# Editing a minibinder against a bacterial CoA pyrophosphatase

Target, CoA pyrophosphatase: MTEQQLATALANHKYQPLFFPGGVRAAVLCPLFIHEDEAHLLLIKRSQELRHHKGEISFPGGVKDGHDNSLLDTCLRETEEEVGIRSEDITIIGRLDEVNTTTGFLVSPFLGLIPHPYPFQLNSGEVEHLITVPIAKFAETSCQYEFYYFNGRRLIPLIAYRIDNQIIWGATARVIEKLVAMLRKCQLLTGAA

Starting minibinder: MSDYEAFPIRFDDGTEQKLRLLRRSDGRFVGRIAVFDPDADDYIEYDVDVVDGKSTLTKVERR

The predicted pose of the binder on its target:
């Protein structure tokens, strides 16, 4: 897989916006780079010092604030703040379908190519460390994991991935699922069954 | 063929649900459950393990 193939696939993808009135708008960057002809995702392990989502695996990003002119501005600002990737070093190549969270957020995922290697500067108040995963790993059945949310009455099955000893779930897993599905549809990943 | 098995779970209100768990090569069935803790305003995660019909929930420490 080359950067050009990936960018072409994303340019042809018609992302699905989600109607979620009253939802808090958030944006994430899905940082991508090609290494040894494989596309890789950059994820972050959230700091244990956070009040919410401590120790979770997620994409860089955050809530749109009043100084952002767009959701793109939100994702670029939050990415630079959290992991030190300068906005001019990111090439936005597309968007994925929006997802909502059980906590009332509407998340807009942006796909961005980043240089590799990159001199990241991590905000230790937000980020414990980076995690890099070949995207093809998420297409393997062996990484799927049984995950449930208890809503007070019932167990609700959720999409989740096990990467090494880490469980990726929630909005992050749903965005990854959509990315994998899009790449399979474009015949850029093997293992579609 | 199936790497999964369904296990009955009974709730305190007397209702039942079947929980699908993943078969491991050592014969255990595994999964994970998230529960919202309103006091922490965050989720608590539990690993589920079933061995010989006995289930264990272990709180996950995310470090």
């Amino acid at each position: 897989m080359t950067e050009q193939q990936l960018a072409t696939a994303l340019a042809n993808h018609k992302y699905q916006p989600l109607f979620f009135p009253g939802g808090v708008r958030a944006a994430v960057l899905c940082p991508l780079f090609i290494h040894e002809d494989e596309a890789h995702l950059l994820l972050i392990k959230r700091s244990q010092e956070l009040r919410h989502h401590k120790g979770e695996i997620s994409f860089p990003g955050g809530v749109k604030d009043g100084h952002d002119n767009s959701l793109l501005d939100t994702c670029l600002r939050e990415t630079e703040e959290e992991v030190g990737i300068r906005s001019e070093d990111i090439t936005i190549i597309g968007r994925l379908d929006e997802v909502n969270t059980t906590t009332g957020f509407l998340v807009s995922p942006f796909l961005g190519l980043i240089p590799h290697p990159y001199p990241f500067q991590l905000n230790s108040g937000e980020v414990e460390h980076l995690i890099t995963v070949p995207i093809a790993k998420f297409a393997e059945t062996s990484c799927q994991y049984e995950f449930y949310y208890f809503n007070g009455r019932r167990l609700i099955p959720l999409i989740a991935y096990r990467i090494d000893n880490q469980i990726i779930w929630g909005a992050t897993a749903r965005v990854i699922e959509k990315l994998v599905a899009m790449l399979r549809k474009c015949q850029l990943l093997t293992g579609a069954a | 063929m199936s790497d999964y098995e369904a296990f009955p779970i009974r709730f305190d209100d007397g209702t039942e649900q079947k929980l699908r768990l993943l078969r491991r090569s050592d014969g255990r069935f595994v999964g994970r459950i998230a529960v919202f803790d309103p006091d922490a305003d965050d989720y608590i995660e539990y690993d589920v393990d079933v061995v010989d019909g006995k289930s264990t929930l272990t709180k996950v420490e995310r470090r």

All structures and binding effects described here are computed predictions, and none is an experimental measurement.

## Trial 1

G31→Q + I33→W + A34→I + A40→Q is predicted to be severely damaging. In the parent, here the starting design, the binder's third strand pairs with the target's: A34 makes backbone hydrogen bonds with target Y148 and F150 and tucks against F147 and W169, while binder I33 rests on target L155. G31 and A40 only graze the target. The variant cannot be placed reliably. Three larger side chains may crowd the paired strand, but their effects cannot be separated.

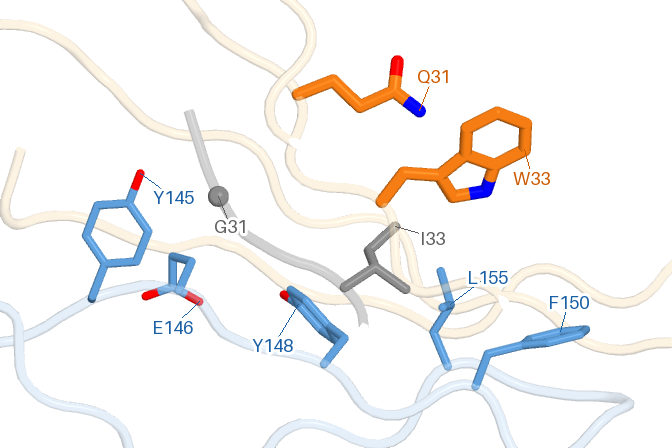
I33→W and G31→Q overlaid on the parent's pose near target Y145, E146, Y148, F150 and L155, with old side chains gray, new ones orange and target residues blue. Here and below, any dashes link polar atoms that lie close in one sampled model; the text follows the consensus of the predictions, so the two can differ.

## Trial 2

With L22→R + V60→I, predicted binding is improved. Binder L22 only brushes target Q144 to E146, whereas arginine hydrogen-bonds to the backbone of target T141 and Q144. Its long side chain ends in donors that suit exposed carbonyls, which leucine cannot satisfy. Binder R63 also gains a salt bridge with target E56. Position 60 makes no lasting contact either way, so R22 is the likelier contributor, though it is not tested alone. This variant becomes the parent.

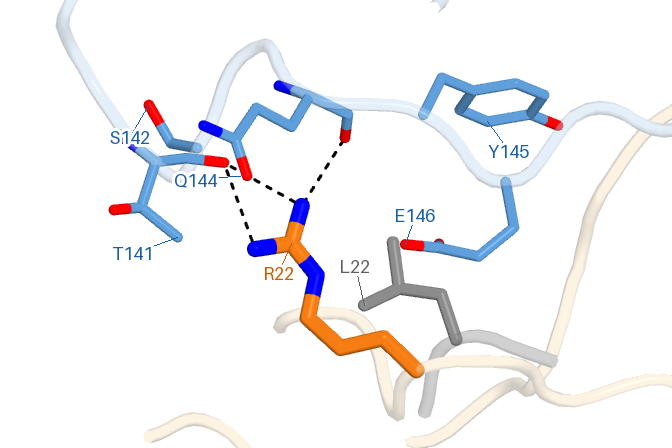
L22→R beside target T141, S142, Q144, Y145 and E146.

## Trial 3

The variant I9→L + L19→F + V35→N + F36→D is predicted to bind far worse. In the parent, binder L19 nestles against target Y148 and L155, and binder V35 against target F150; I9 and F36 are marginal contacts. No dependable complex emerges. Enlarging one residue on this hydrophobic patch while making two others polar could spoil both the fit and the strand.

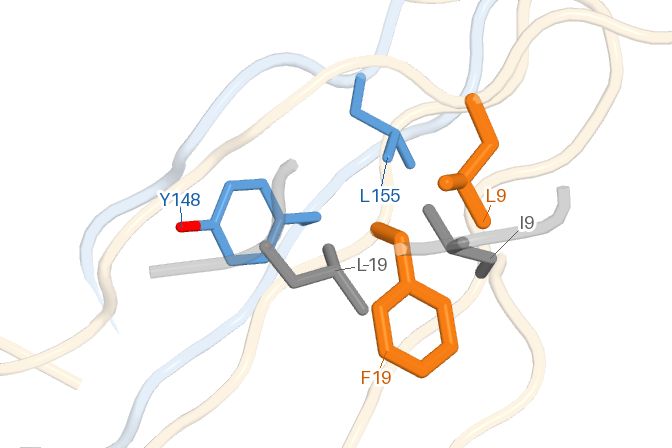
L19→F and I9→L overlaid on the parent's pose, with target Y148 and L155.

## Trial 4

Predicted affinity is much lower for F11→L + L19→I + Y43→P + E45→L. Binder F11 and L19 normally cover target F150, Y148 and L155, while binder Y43 and E45 both meet target W169. The variant's placement is too uncertain to read contacts from. Proline is one suspect, since it removes a backbone hydrogen-bond donor from the binder's fourth strand.

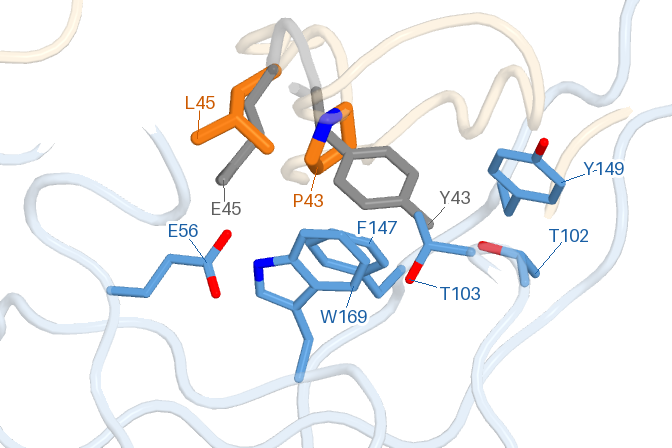
Y43→P and E45→L overlaid on the parent's pose near target T102, T103, Y149 and W169.

## Trial 5

V30→A + R62→L leaves predicted binding essentially unchanged. Binder V30 leans on target Y145 and binder R62 on target Q48, and both replacements keep only a glancing touch. These contacts appear to be dispensable. The parent is retained.

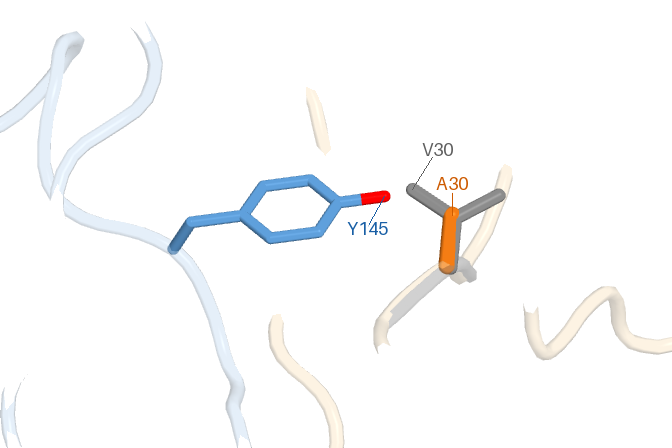
V30→A next to target Y145.

## Trial 6

For R32→Y + Y43→N, predicted binding is sharply reduced. Tyrosine at binder position 32 keeps the backbone bonds to target E146 and Y148 and the contacts with F147 and I167, and adds Y145 and a hydrogen bond to R162. Binder N43 keeps target W169 but gives up the tyrosine's hydrogen bond to T102 and its contacts with T103 and Y149. At the binder's tail, R62 trades target Q48 for a bond to K54, which R63 loses. With gains and losses mixed, this trial cannot say which edit is responsible.

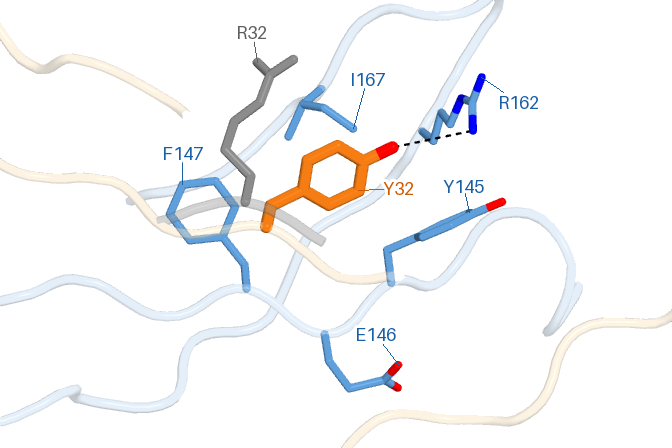
R32→Y among target Y145, E146, F147, R162 and I167.

## Trial 7

L19→E + R22→M + R24→E + I33→L is predicted to be highly damaging. The parent's R22 and R24 hydrogen-bond to the target backbone at T141, S142 and Q144, and R24 forms a salt bridge with target E146. Neither replacement can donate such bonds, and E24 would face a like charge. Binder E19 also brings a carboxylate to the hydrophobic patch at target L155, which binder I33 shares. These are plausible causes only, as no trustworthy pose is found.

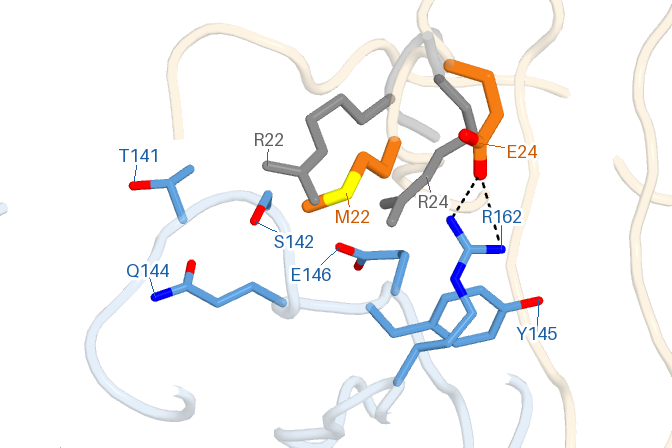
R22→M and R24→E near target T141, S142, Q144, E146 and R162.

## Trial 8

Predicted affinity falls steeply with S2→A + L19→V + R22→L + S55→A. The binder docks differently. Its V19 still meets target Y148 but no longer L155, and L22 loses the arginine's bonds to target T141 and Q144. Positions 2 and 55 stay clear of the target. The starting design held the original pose with L22, so the shorter residue at 19 may matter to the shift.

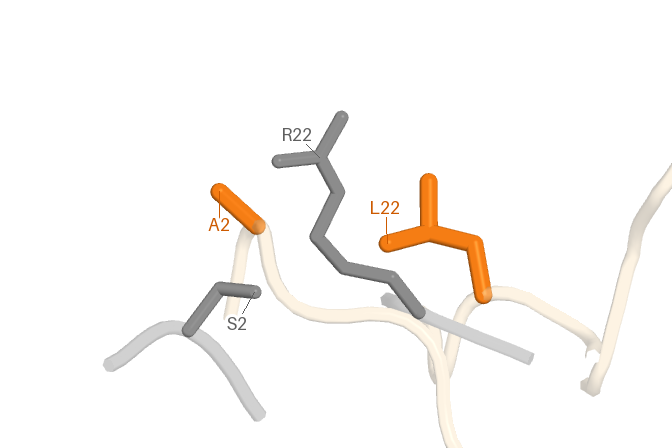
R22→L and S2→A with the parent overlaid on the variant's pose, where no target residue is near enough to draw.

## Trial 9

R32→Y + I33→V is predicted to bind much worse. Binder Y32 again preserves the strand pairing and adds target Y145, this time without the bond to R162. V33, one carbon shorter than isoleucine, only skims target L155. Binder R62 loses target Q48, and R63 its bond to K54. Thinner cover over L155 may contribute, but tyrosine at 32 is now common to two setbacks.

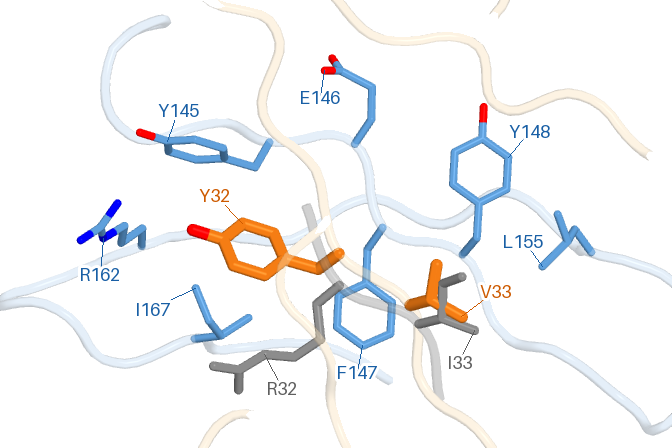
R32→Y and I33→V with target Y145, F147, Y148, L155 and I167.

## Trial 10

Under Q17→R + I33→V + R62→H + R63→E, predicted binding is greatly reduced. Binder Q17 had hydrogen-bonded to the backbone of target R153 and L155; in the variant's altered pose, R17 bonds to Y148 instead. Binder V33 moves from target L155 to E146 and Y148. The tail lets go, losing R63's backbone bonds and its salt bridge with target E56, which glutamate would be expected to repel. Weakening both ends of the interface probably lets the binder slip.

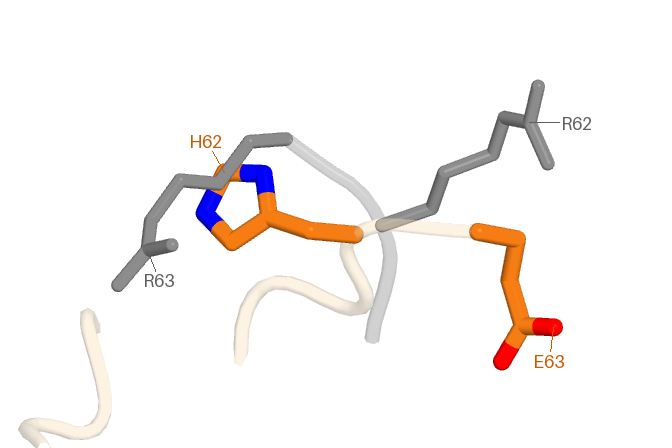
R63→E and R62→H with the parent overlaid on the variant's pose, with no target residue close enough to show.

## Trial 11

The combination L19→Q + R32→L + D42→R + E45→R has far lower predicted affinity. Binder D42 sits near target E56, so reversing its charge looks attractive in isolation. However, the other edits make binder position 19 polar, shorten the side chain lying along target F147 and I167, and replace the glutamate that hydrogen-bonds to target W169. The complex cannot be modelled with confidence, so any benefit at 42 is hidden.

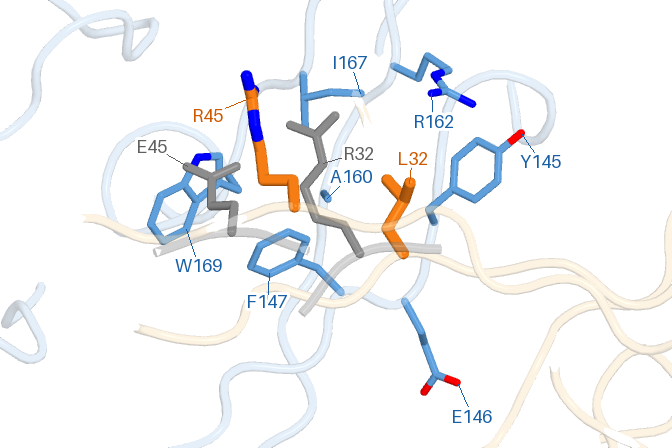
R32→L and E45→R near target F147, R162, I167 and W169.

## Trial 12

L19→V + R24→K is predicted to be very damaging. Both edits look conservative, yet the binder shifts. V19 again holds target Y148 without L155, and binder K24 has none of the arginine's bonds to target S142, Q144 and E146. Lysine keeps the charge but lacks the broad guanidinium group that can engage several partners. Both valine variants at 19 change pose, suggesting that leucine's reach helps set the register.

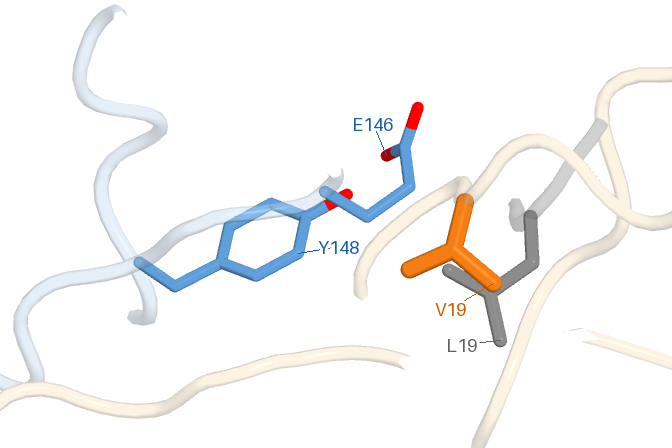
L19→V with the parent overlaid on the variant's pose, beside target E146 and Y148.

## Trial 13

Predicted binding is reduced by F11→L + R32→Y. Binder L11 retains phenylalanine's contacts with target F150 and L155. Y32 again adds target Y145 and a bond to R162, while binder R62 no longer lies against target Q48 and R63 loses its bond to K54. All three Y32 variants fare worse and share these tail changes. The ring may subtly reposition the binder, although its own contacts do not explain the penalty.

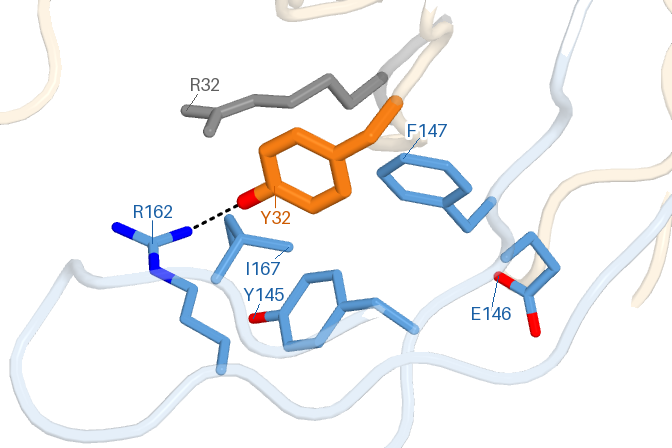
R32→Y surrounded by target Y145, E146, F147, R162 and I167.

## Trial 14

The pair S2→F + E45→L is predicted to bind worse. Binder F2 gains a contact with target T141. L45 still touches target W169 but cannot accept a hydrogen bond as glutamate does. The binder's tail also loses its contact with target Q48 through R62 and its bonds to K45 and K54 through R63. The added hydrophobic contact apparently does not repay the lost polar ones.

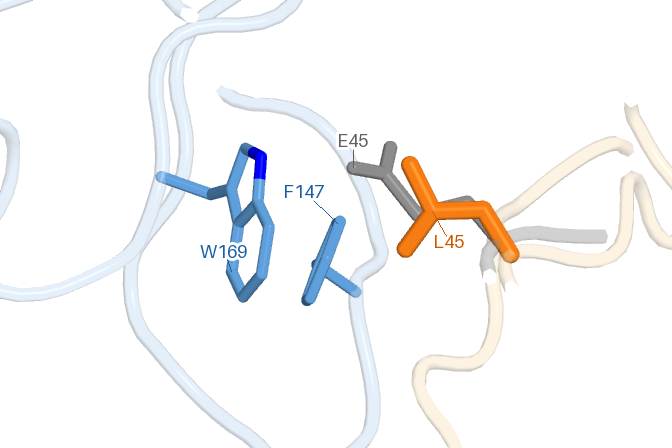
E45→L against target F147 and W169.

## Trial 15

A6→T + I9→V + F11→L + Y43→N is predicted to be advantageous. Binder T6 stays off the target, V9 grazes target L155 as isoleucine did, and L11 keeps F150 while releasing L155. Binder N43 retains only target W169, giving up T102, T103 and Y149. The contacts do not account for the gain, and no single edit can be credited. L11 and N43 are evidently acceptable here, which points further to Y32 in trials 6 and 13. This variant becomes the parent.

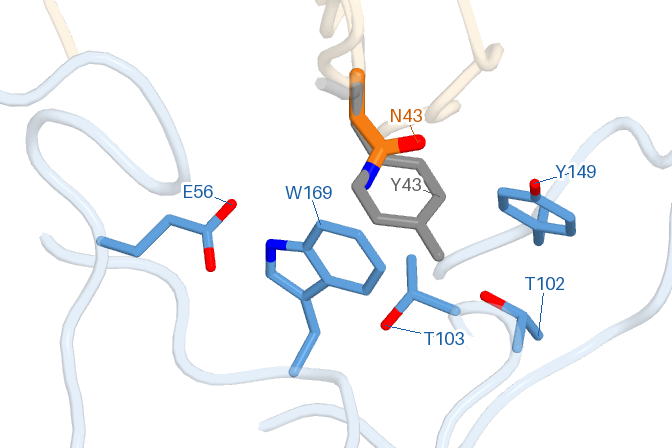
Y43→N near target E56, T102, T103, Y149 and W169.

## Trial 16

With L19→F + A34→H, predicted affinity is far lower. Binder F19 still touches target Y148 and L155, and H34 keeps the strand pairing and its contacts with target F147 and W169. Nearby, though, binder E45 loses both its hydrogen bond and its contact with W169. The histidine ring may displace it from a space that suits alanine, although F19 could share the blame.

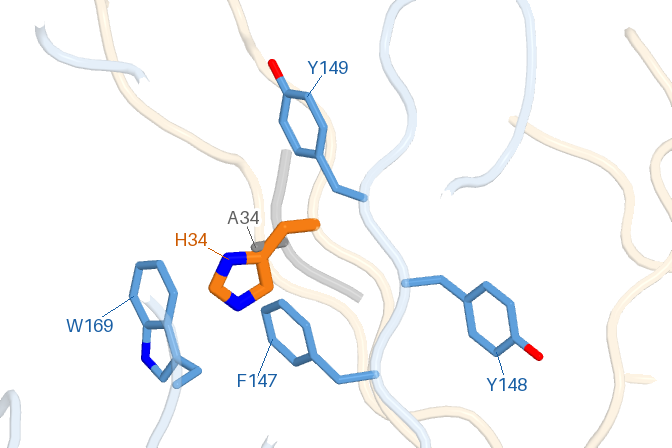
A34→H among target F147, Y148, Y149 and W169.

## Trial 17

K18→R + L19→E reduces predicted binding drastically. Binder K18 only brushes target L155, and arginine preserves its charge. Glutamate at 19 is the likelier cause, because burying a carboxylate against target Y148 and L155 is costly. As with E19 in trial 7, no reliable complex is obtained, and the parent stands.

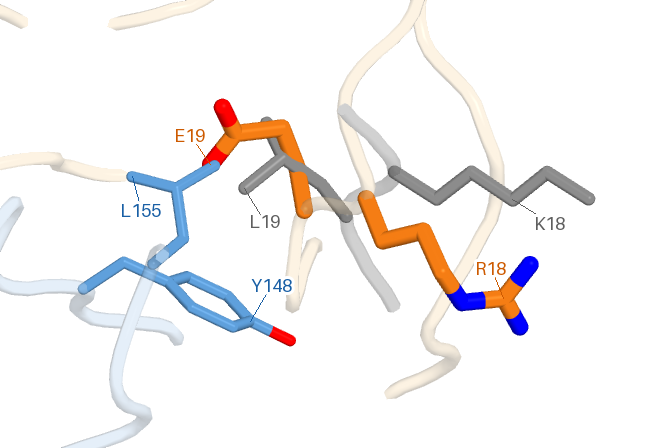
L19→E and K18→R overlaid on the parent's pose, with target Y148 and L155.

## What the predictions favor

The best design comes from trial 15 and carries A6→T + I9→V + F11→L + L22→R + Y43→N + V60→I. Its interface is modelled with confidence, and it is predicted to bind far better than the start.

Final minibinder: MSDYETFPVRLDDGTEQKLRLRRRSDGRFVGRIAVFDPDADDNIEYDVDVVDGKSTLTKIERR

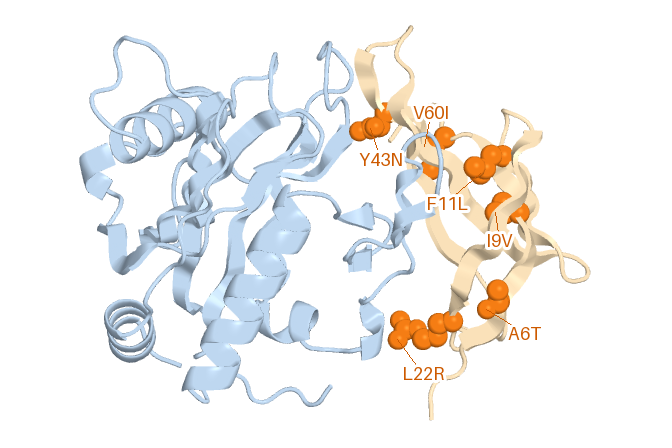
The final complex, with the target pale blue, the binder pale orange and side chains that differ from the start as orange spheres.

The predictions favor a binder strand that pairs with target E146, Y148 and F150 through positions 32 and 34. Arginine is preferred at 32, lying along target F147 and I167, and a small alanine at 34, beside target W169. Binder L19 and I33 cover the hydrophobic patch around target L155, with L11 and V35 on F150. Every variant replacing L19 or I33 is predicted to bind far worse, though each carries other edits too.

Around this core, the models favor specific polar partners: binder R22 and R24 for the target backbone at T141, S142 and Q144, with R24 also pairing with E146; Q17 for the backbone of target R153 and L155; E45 for target W169; and R63 for target E56. Binder positions 30 and 62 have some latitude, and 11 and 43 need not be aromatic.

The predictions argue against bulk at 34, tyrosine at 32, a charged, polar or reshaped side chain at 19, and removing the arginines that bond to the target's loops. Extra contacts alone are a poor guide to predicted affinity here.